# Nanobody substitutions against an Actinomadura SUKH-4 family immunity protein

The target is a SUKH-4 family immunity protein from Actinomadura.

Target sequence, possibly a single domain: GPSPGPPPAAAPPAAPLGPDRLNELLTRVFGHGAVHRYTPAEVSAAGLAPHVAADLTGAGLPMRIPYLFDLGPLRPMADALGRTGAPHAGRFADLWAFGGDGMCVLGVGADDGRVRAVDPYEGTARFVNGDVAAFARSLALLTRGRQRMAAARDPYLVGKVVAGLQEQLAGIDREALREEDHWWSLIVEQLWHGLL

Starting nanobody, numbered sequentially along the chain: QVQLVESGGGLVQAGGSLRLSCAASGSTSGIILMGWYRQAPGKERELVAAIYANGKTYYADSVKGRFTISRDNAKNTVYLQMNSLKPEDTAVYYCNFFKLRRRSSLLYPTVYWGKGTPVTVSS

Predicted complex (target, then binder):
Amino acid sequence: GPSPGPPPAAAPPAAPLGPDRLNELLTRVFGHGAVHRYTPAEVSAAGLAPHVAADLTGAGLPMRIPYLFDLGPLRPMADALGRTGAPHAGRFADLWAFGGDGMCVLGVGADDGRVRAVDPYEGTARFVNGDVAAFARSLALLTRGRQRMAAARDPYLVGKVVAGLQEQLAGIDREALREEDHWWSLIVEQLWHGLL
Amino acid sequence: QVQLVESGGGLVQAGGSLRLSCAASGSTSGIILMGWYRQAPGKERELVAAIYANGKTYYADSVKGRFTISRDNAKNTVYLQMNSLKPEDTAVYYCNFFKLRRRSSLLYPTVYWGKGTPVTVSS
């Protein structure tokens, strides 16, 4: 069998997709009616920088990915954390919550547009993606990869899919996997262990 | 380095049973998946069964209901209980282990193979 080679070189950056092409991708992967494009009214009360607001109103986000992500209302992170009863509700005032993974509340920075996952009980945040568009694109990639993993009848083929996903996620957003405790790094680790 | 030691093969009559074992020694932290493949003369190596550390299993269609894979995580040992053996189960059986290693923030598998243990099922 193949020996382990040198660490893979960083994947070349994926060419950006405009919002309409990204929405088409999301719709194809998740289905019609399963992708939410925020309306201007939904984003108008948030003090989001224009490029952040455009990501939310443009491509949209999938509404649900079983066992991984649910889209929720766009609201200040403090409000979202307060609804959990968590002791750290006031600590992330620069973030607007848009969803969750069952343990963390995911939000976007109003000015920098970075996506972070906040653990409400530990009071910590993990980097997810440099922007919402990268996050949406990465979710589509994962969903296609999980379909390929489910179709594989051999753990070696599953392993090849996971290795490819790791490379492709880095190609979408090289920061996503830069640290082992980043959100996507934890997802990839779960894929290797057969958990997702 | 991981060393794999297989045992339990041999000659058995159709309808009989065998239990294969494969123990890992050496640097065994990070072993996430253990499995068995087989290769009959003139055929390609094929998956028989595999088991993750969390107990999730895979079986080839040809062995479902007859073969059971299990593991002992404390001993880093995988077992294959083969019941209702048929002549078409005749092959060399190879265990393999996936060890997951971290390089920087990324994870990579290293695959170790056993030397193989012959199983012959006579009619």
């Amino acid at each position: 069998g193949p020996s382990p080679g040198p660490p893979p070189a960083a994947a070349p950056p994926a060419a950006p997709l405009g919002p309409d092409r990204l929405n088409e991708l999301l719709t194809r992967v998740f289905g019609h009616g399963a992708v939410h494009r925020y309306t201007p009214a939904e984003v108008s009360a948030a003090g989001l920088a224009p490029h952040v607001a455009a990501d939310l109103t443009g491509a949209g986000l999938p509404m649900r990915i079983p066992y991984l992500f649910d889209l929720g209302p766009l609201r200040p992170m403090a409000d979202a954390l307060g609804r959990t009863g968590a002791p750290h509700a006031g600590r992330f005032a620069d973030l607007w919550a848009f969803g969750g993974d069952g343990m963390c509340v995911l939000g976007v920075g109003a000015d920098d547009g970075r996506v972070r996952a906040v653990d409400p009980y530990e009071g910590t945040a993990r980097f997810v993606n440099g922007d919402v568009a990268a996050f949406a694109r990465s979710l589509a990639l994962l969903t296609r990869g999980r379909q390929r993993m489910a179709a594989a009848r051999d753990p070696y083929l599953v392993g090849k899919v996971v290795a490819g996903l790791q490379e492709q996620l880095a190609g979408i957003d090289r920061e996503a996997l830069r640290e082992e405790d980043h959100w996507w790094s934890l997802i990839v680790e779960q894929l290797w262990h057969g958990l997702l | 380095q991981v060393q794999l030691v297989e045992s339990g093969g041999g000659l058995v009559q159709a309808g009989g049973s065998l239990r294969l074992s494969c123990a890992a020694s050496g640097s065994t932290s990070g072993i996430i998946l253990m499995g068995w493949y087989r290769q009959a003369p003139g055929k390609e190596r094929e998956l028989v069964a595999a088991i993750y550390a969390n107990g999730k299993t895979y079986y080839a269609d040809s062995v479902k209901g007859r073969f059971t894979i299990s593991r002992d995580n404390a001993k880093n040992t995988v077992y294959l209980q083969m019941n209702s053996l048929k002549p078409e189960d005749t092959a060399v059986y190879y265990c393999n282990f996936f060890k997951l290693r971290r390089r920087s923030s990324l994870l990579y598998p290293t695959v170790y193979w056993g030397k193989g243990t012959p199983v012959t099922v006579s009619s």

All structures and binding outcomes are computed predictions of the interface, and none has been checked by experiment.

## p.Ser105Tyr

Binder Ser105, in CDR3, hydrogen-bonds to the backbone of target Leu177 and Arg178 and rests against Arg178 and Glu179. With p.Ser105Tyr on the binder, predicted binding is down from the starting sequence, which remains the parent sequence. Tyrosine only grazes target Ala10 and Leu177, suggesting that its ring cannot fit where the small serine reaches the backbone.

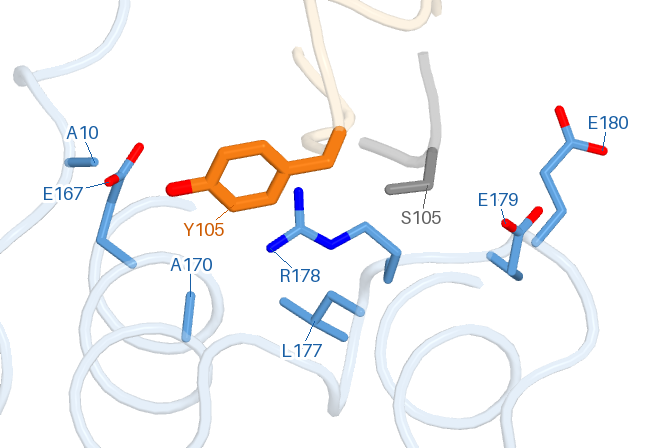
The p.Ser105Tyr site with target Ala10 and Leu177 to Glu180, showing the old side chain in gray, the new one in orange and target residues in blue. These views use one predicted model apiece and draw its polar contacts as dashes; some don't hold up in repeat predictions, and the text doesn't count them.

## p.Leu107Pro

Binder Leu107, in CDR3, lies against target Glu189 and Trp192, and its backbone hydrogen-bonds to Gln166. The proline variant shows a loss in predicted affinity. Proline keeps the Gln166 and Trp192 contacts but misses Glu189, probably through shorter reach. Binder Arg102 also loses its salt bridge to target Glu180.

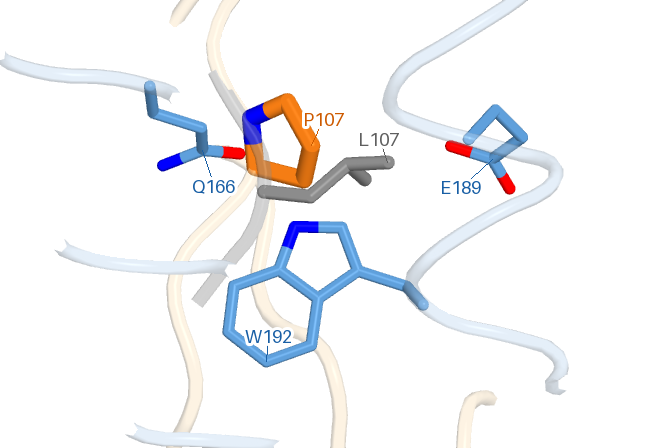
The p.Leu107Pro site with target Gln166, Glu189 and Trp192.

## p.Leu100Trp

Binder Leu100, in CDR3, contacts target Trp192. With tryptophan here, modelled binding goes down sharply. The variant cannot be placed reliably on the target, so crowding by the larger ring is only a possible explanation.

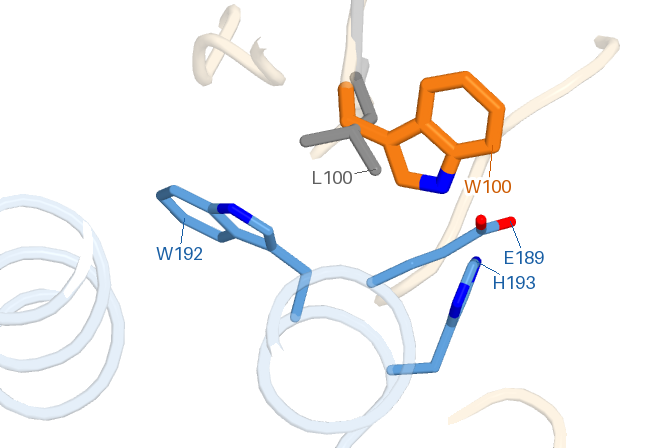
The p.Leu100Trp site with target Glu189, Trp192 and His193.

## p.Phe98Trp

Binder Phe98, in CDR3, sits against target Tyr156. In silico, the tryptophan variant's affinity improves greatly, and this design becomes the parent sequence. Trp98 spans target Pro155, Tyr156 and Gly159, while binder Tyr58 gains contacts with target Arg153, Asp154 and Val158. Broader coverage of this helix likely outweighs a lost hydrogen bond between binder Tyr37 and target Asp154.

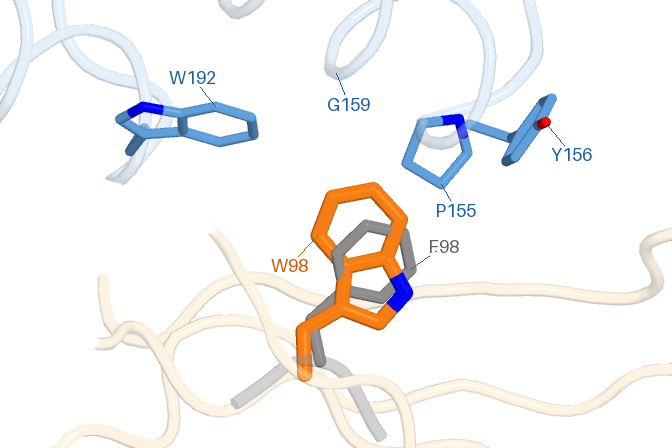
The p.Phe98Trp site with target Pro155, Tyr156, Gly159 and Trp192.

## p.Tyr52Ser, p.Arg103Ile and p.Tyr108Ser

Binder Tyr52, in CDR2, contacts target His193 and Gly194. In CDR3, Arg103 brushes target Pro4, Gly5 and Pro7, and Tyr108 lies on Pro7 and Pro8. The predicted change in binding is a large decrease. Neither serine holds a contact, and Ile103 only skims target Pro7. Removing both aromatic surfaces is the likely cause, although the individual effects cannot be separated.

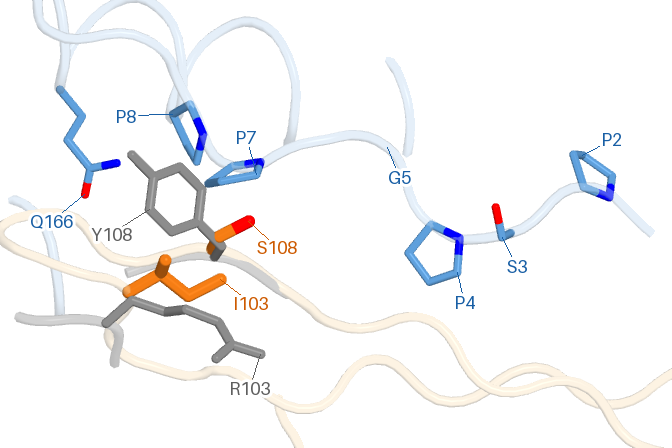
The p.Tyr108Ser and p.Arg103Ile sites with target Pro4, Gly5, Pro7 and Pro8.

## p.Leu107Ala

Alanine replaces binder Leu107, which contacts target Gln166, Glu189 and Trp192. This substitution puts predicted binding far below that of the parent sequence. Like proline, alanine retains the backbone hydrogen bond and the Trp192 contact but loses Glu189, which suggests that the site needs a larger side chain.

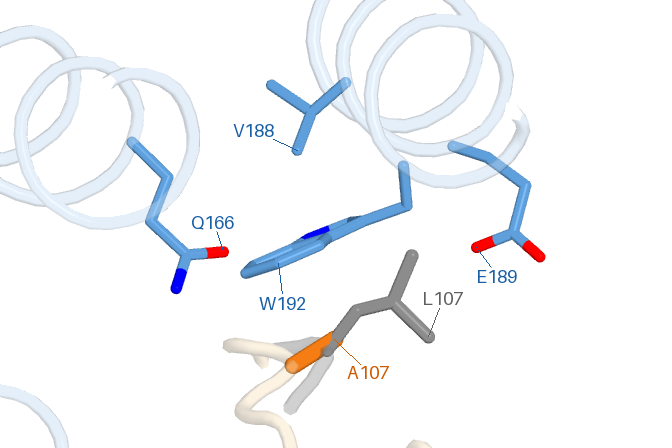
The p.Leu107Ala site with target Gln166, Val188, Glu189 and Trp192.

## p.Tyr52Ala, p.Arg101Ile and p.Ser104Gly

Binder Tyr52 touches target His193 and Gly194, whereas CDR3 residues Arg101 and Ser104 have no stable partner. Modelled against the target, the combined variant loses affinity. Ala52 contacts target Leu196 instead, Ile101 stays unengaged, and Gly104 grazes target Glu180. Binder Ile32 also separates from target Trp192. The missing ring may contribute, as may the added flexibility of glycine.

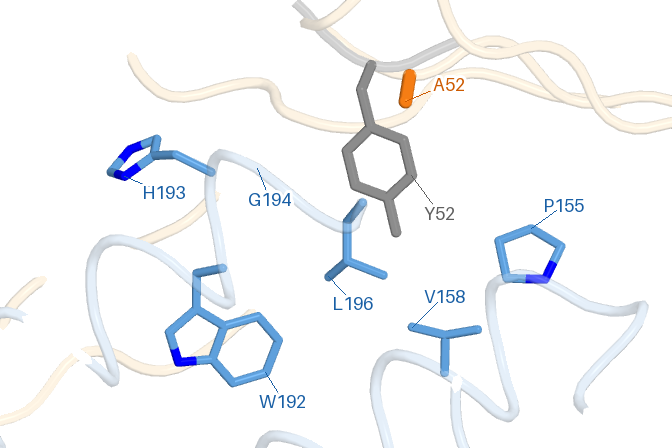
The p.Tyr52Ala site with target Trp192, His193, Gly194 and Leu196.

## p.Tyr58Phe, p.Leu107Ala and p.Tyr112Val

Binder Tyr58, in CDR2, covers target Arg153, Asp154, Pro155 and Val158. In CDR3, Leu107 meets target Gln166, Glu189 and Trp192, and Tyr112 makes no lasting contact. With these substitutions, computed binding falls steeply. Phe58 retains only target Pro155, Ala107 again loses Glu189, and Val112 remains unengaged. Because p.Leu107Ala is very costly alone, the other substitutions cannot be judged here.

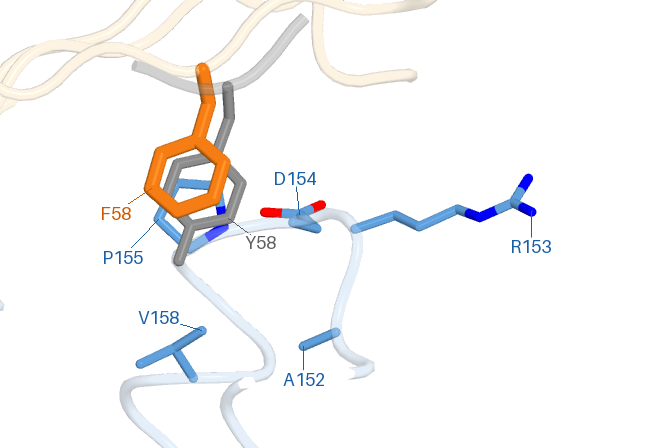
The p.Tyr58Phe site with target Arg153, Asp154, Pro155 and Val158.

## p.Tyr58Asp

Aspartate replaces binder Tyr58 at the patch formed by target Arg153, Asp154, Pro155 and Val158. The variant's predicted affinity declines greatly relative to the parent sequence. Asp58 holds none of these contacts. A short carboxylate probably cannot replace the ring's surface, and target Asp154 may repel it.

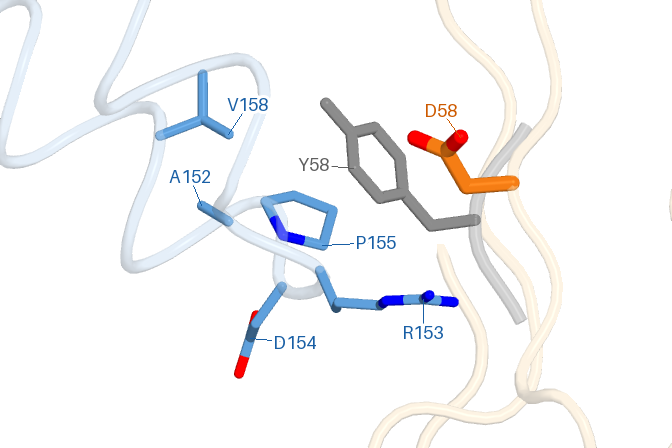
The p.Tyr58Asp site with target Ala152 to Pro155 and Val158.

## p.Leu107Tyr

Tyrosine replaces binder Leu107 beside target Gln166, Glu189 and Trp192. The computed change in binding is an increase, and the substitution joins p.Phe98Trp in the parent sequence. Tyr107 keeps the leucine's contacts, reaches target Val188 and adds a hydrogen bond from its own backbone to Trp192. The ring plausibly fills the site more completely. Nearby, binder Arg102 trades its salt bridges for hydrogen bonds to the backbone of target Leu177 and Arg178.

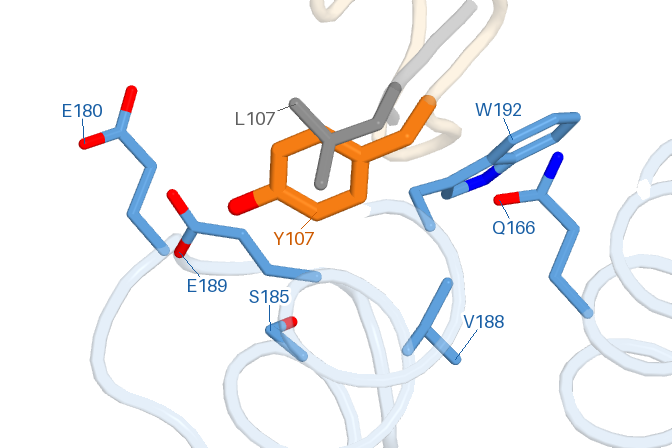
The p.Leu107Tyr site with target Gln166, Val188, Glu189 and Trp192.

## p.Ile32Lys

Binder Ile32, in CDR1, rests on target Trp192 and His193. With p.Ile32Lys on the binder, predicted binding is down by a wide margin. No dependable bound arrangement emerges to explain this, but a charged, flexible chain may suit these rings poorly.

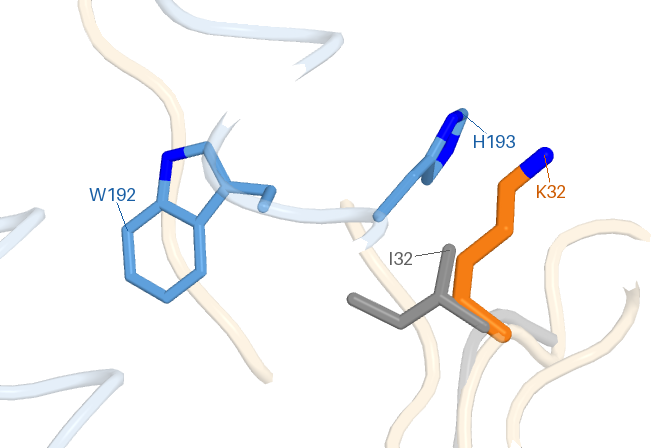
The p.Ile32Lys site with target Trp192 and His193.

## p.Ile32Val, p.Ala53Ser and p.Val111Asp

Binder Ile32 contacts target Trp192 and His193, Ala53 in CDR2 has no consistent partner, and Val111 in CDR3 now touches target Ser3. The variant shows essentially no change in predicted affinity, so the parent sequence is kept. Val32 retains both partners, Ser53 hydrogen-bonds to target His193, and Asp111 contacts target Pro2 and hydrogen-bonds to Ser3. These gains may be offset by binder Trp98 losing contact with target Tyr156 and Trp192.

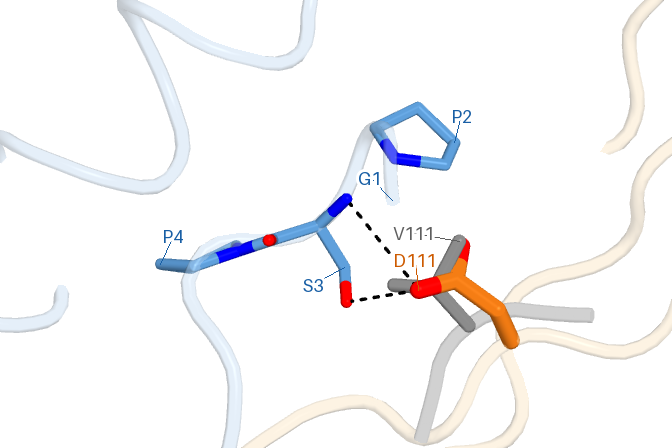
The p.Val111Asp site with target Gly1 to Pro4.

## p.Ser104Gly

Binder Ser104 has no persistent contact with the target. When it alone becomes glycine, modelled binding goes down. Gly104 is equally unengaged, but binder Trp98, Ser105 and Tyr107 each lose an interaction. The effect is probably indirect, perhaps through a looser CDR3.

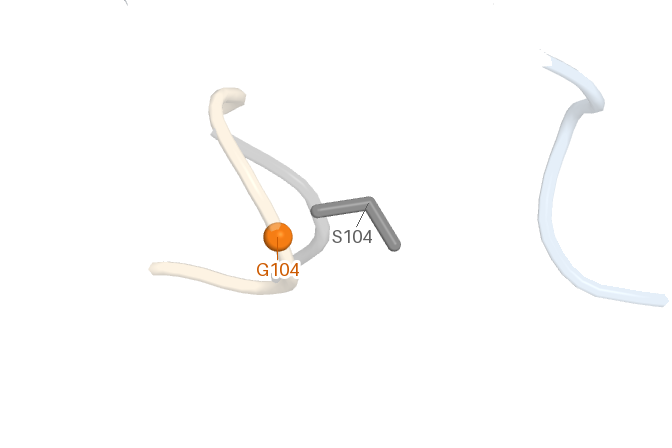
The p.Ser104Gly site, with no target residue near enough to draw.

## p.Ile32Val

Binder Ile32, which lies on target Trp192 and His193, is shortened to valine without other substitutions. In silico, affinity declines relative to the parent sequence. Val32 keeps only His193 here, suggesting that the extra carbon of isoleucine makes the Trp192 contact more secure.

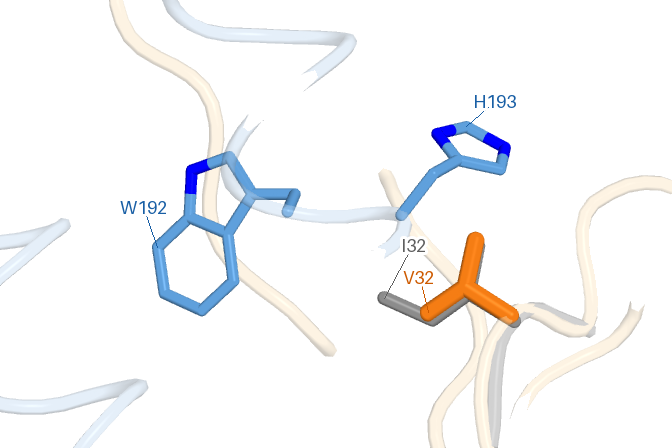
The p.Ile32Val site with target Trp192 and His193.

## p.Tyr107Phe

Binder Tyr107 lies against target Val188, Glu189 and Trp192, and its backbone bonds to Gln166 and Trp192. The predicted effect of removing its hydroxyl is a decrease in binding. Phe107 preserves the packing and adds target Ser185, but loses the backbone bond to Trp192. The hydroxyl may help seat the ring in this partly polar site, although the contacts show no direct role for it.

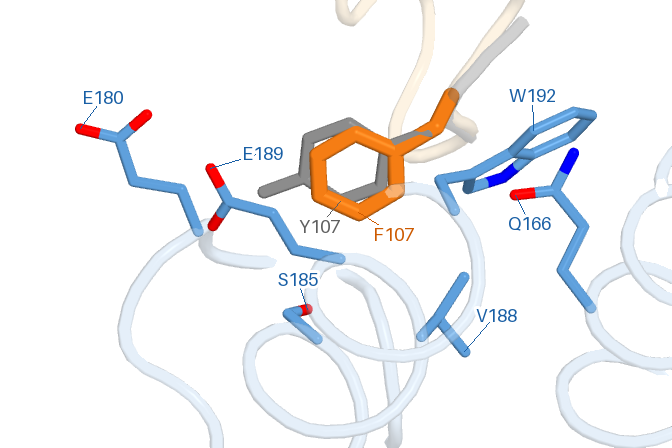
The p.Tyr107Phe site with target Gln166, Ser185, Val188, Glu189 and Trp192.

## p.Asn54Gly, p.Leu106Phe and p.Val111Asp

Binder Asn54, in CDR2, touches target Leu195. In CDR3, Leu106 touches target Gln166 and Val111 touches target Ser3. With these substitutions, predicted binding goes up, and all are carried forward. Gly54 forms a backbone-to-backbone hydrogen bond with target His193. Phe106 spreads across target Pro7, Gln166, Glu167, Ala170 and Leu177, while Asp111 again contacts target Pro2 and hydrogen-bonds to Ser3. Wider packing and new hydrogen bonds may both help, but no substitution can be credited alone.

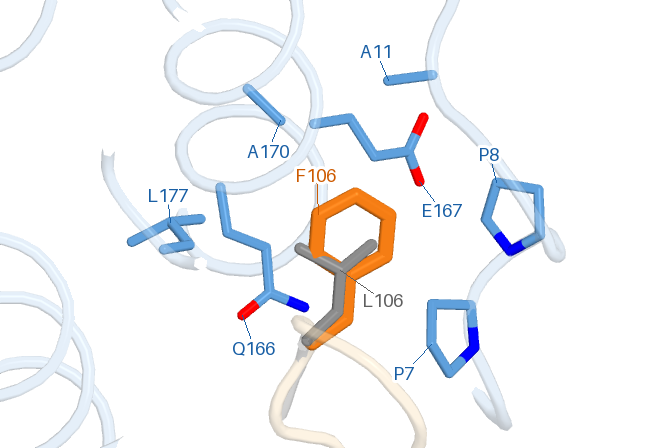
The p.Leu106Phe site with target Pro7, Gln166, Glu167, Ala170 and Leu177.

## The resulting design and the target's preferences

The best design carries p.Asn54Gly, p.Phe98Trp, p.Leu106Phe, p.Leu107Tyr and p.Val111Asp. Its interface is modelled with confidence, and its predicted binding is far better than that of the starting nanobody.

Final sequence: QVQLVESGGGLVQAGGSLRLSCAASGSTSGIILMGWYRQAPGKERELVAAIYAGGKTYYADSVKGRFTISRDNAKNTVYLQMNSLKPEDTAVYYCNFWKLRRRSSFYYPTDYWGKGTPVTVSS

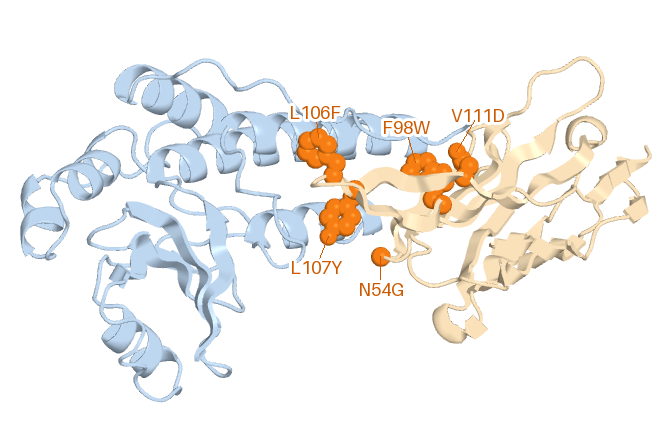
The final complex, with the target in pale blue, the binder in pale orange and side chains that differ from the start as orange spheres.

The predictions favor broad aromatic side chains on the binder: tryptophan at 98 and tyrosine at 58 around target Pro155, and tyrosine at 107 against target Val188, Glu189 and Trp192. Beside target Trp192, they favor the aliphatic binder residues Ile32 and Leu100. Support for binder Tyr52, Gly54, Phe106, Tyr108 and Asp111 is less direct, because it comes only from combined substitutions.

The predictions disfavor short side chains at binder position 107, aspartate at 58, lysine or valine alone at 32, and glycine at 104. Larger rings appear useful only where there is room for them, and the models prefer leucine to tryptophan at 100 and serine to tyrosine at 105.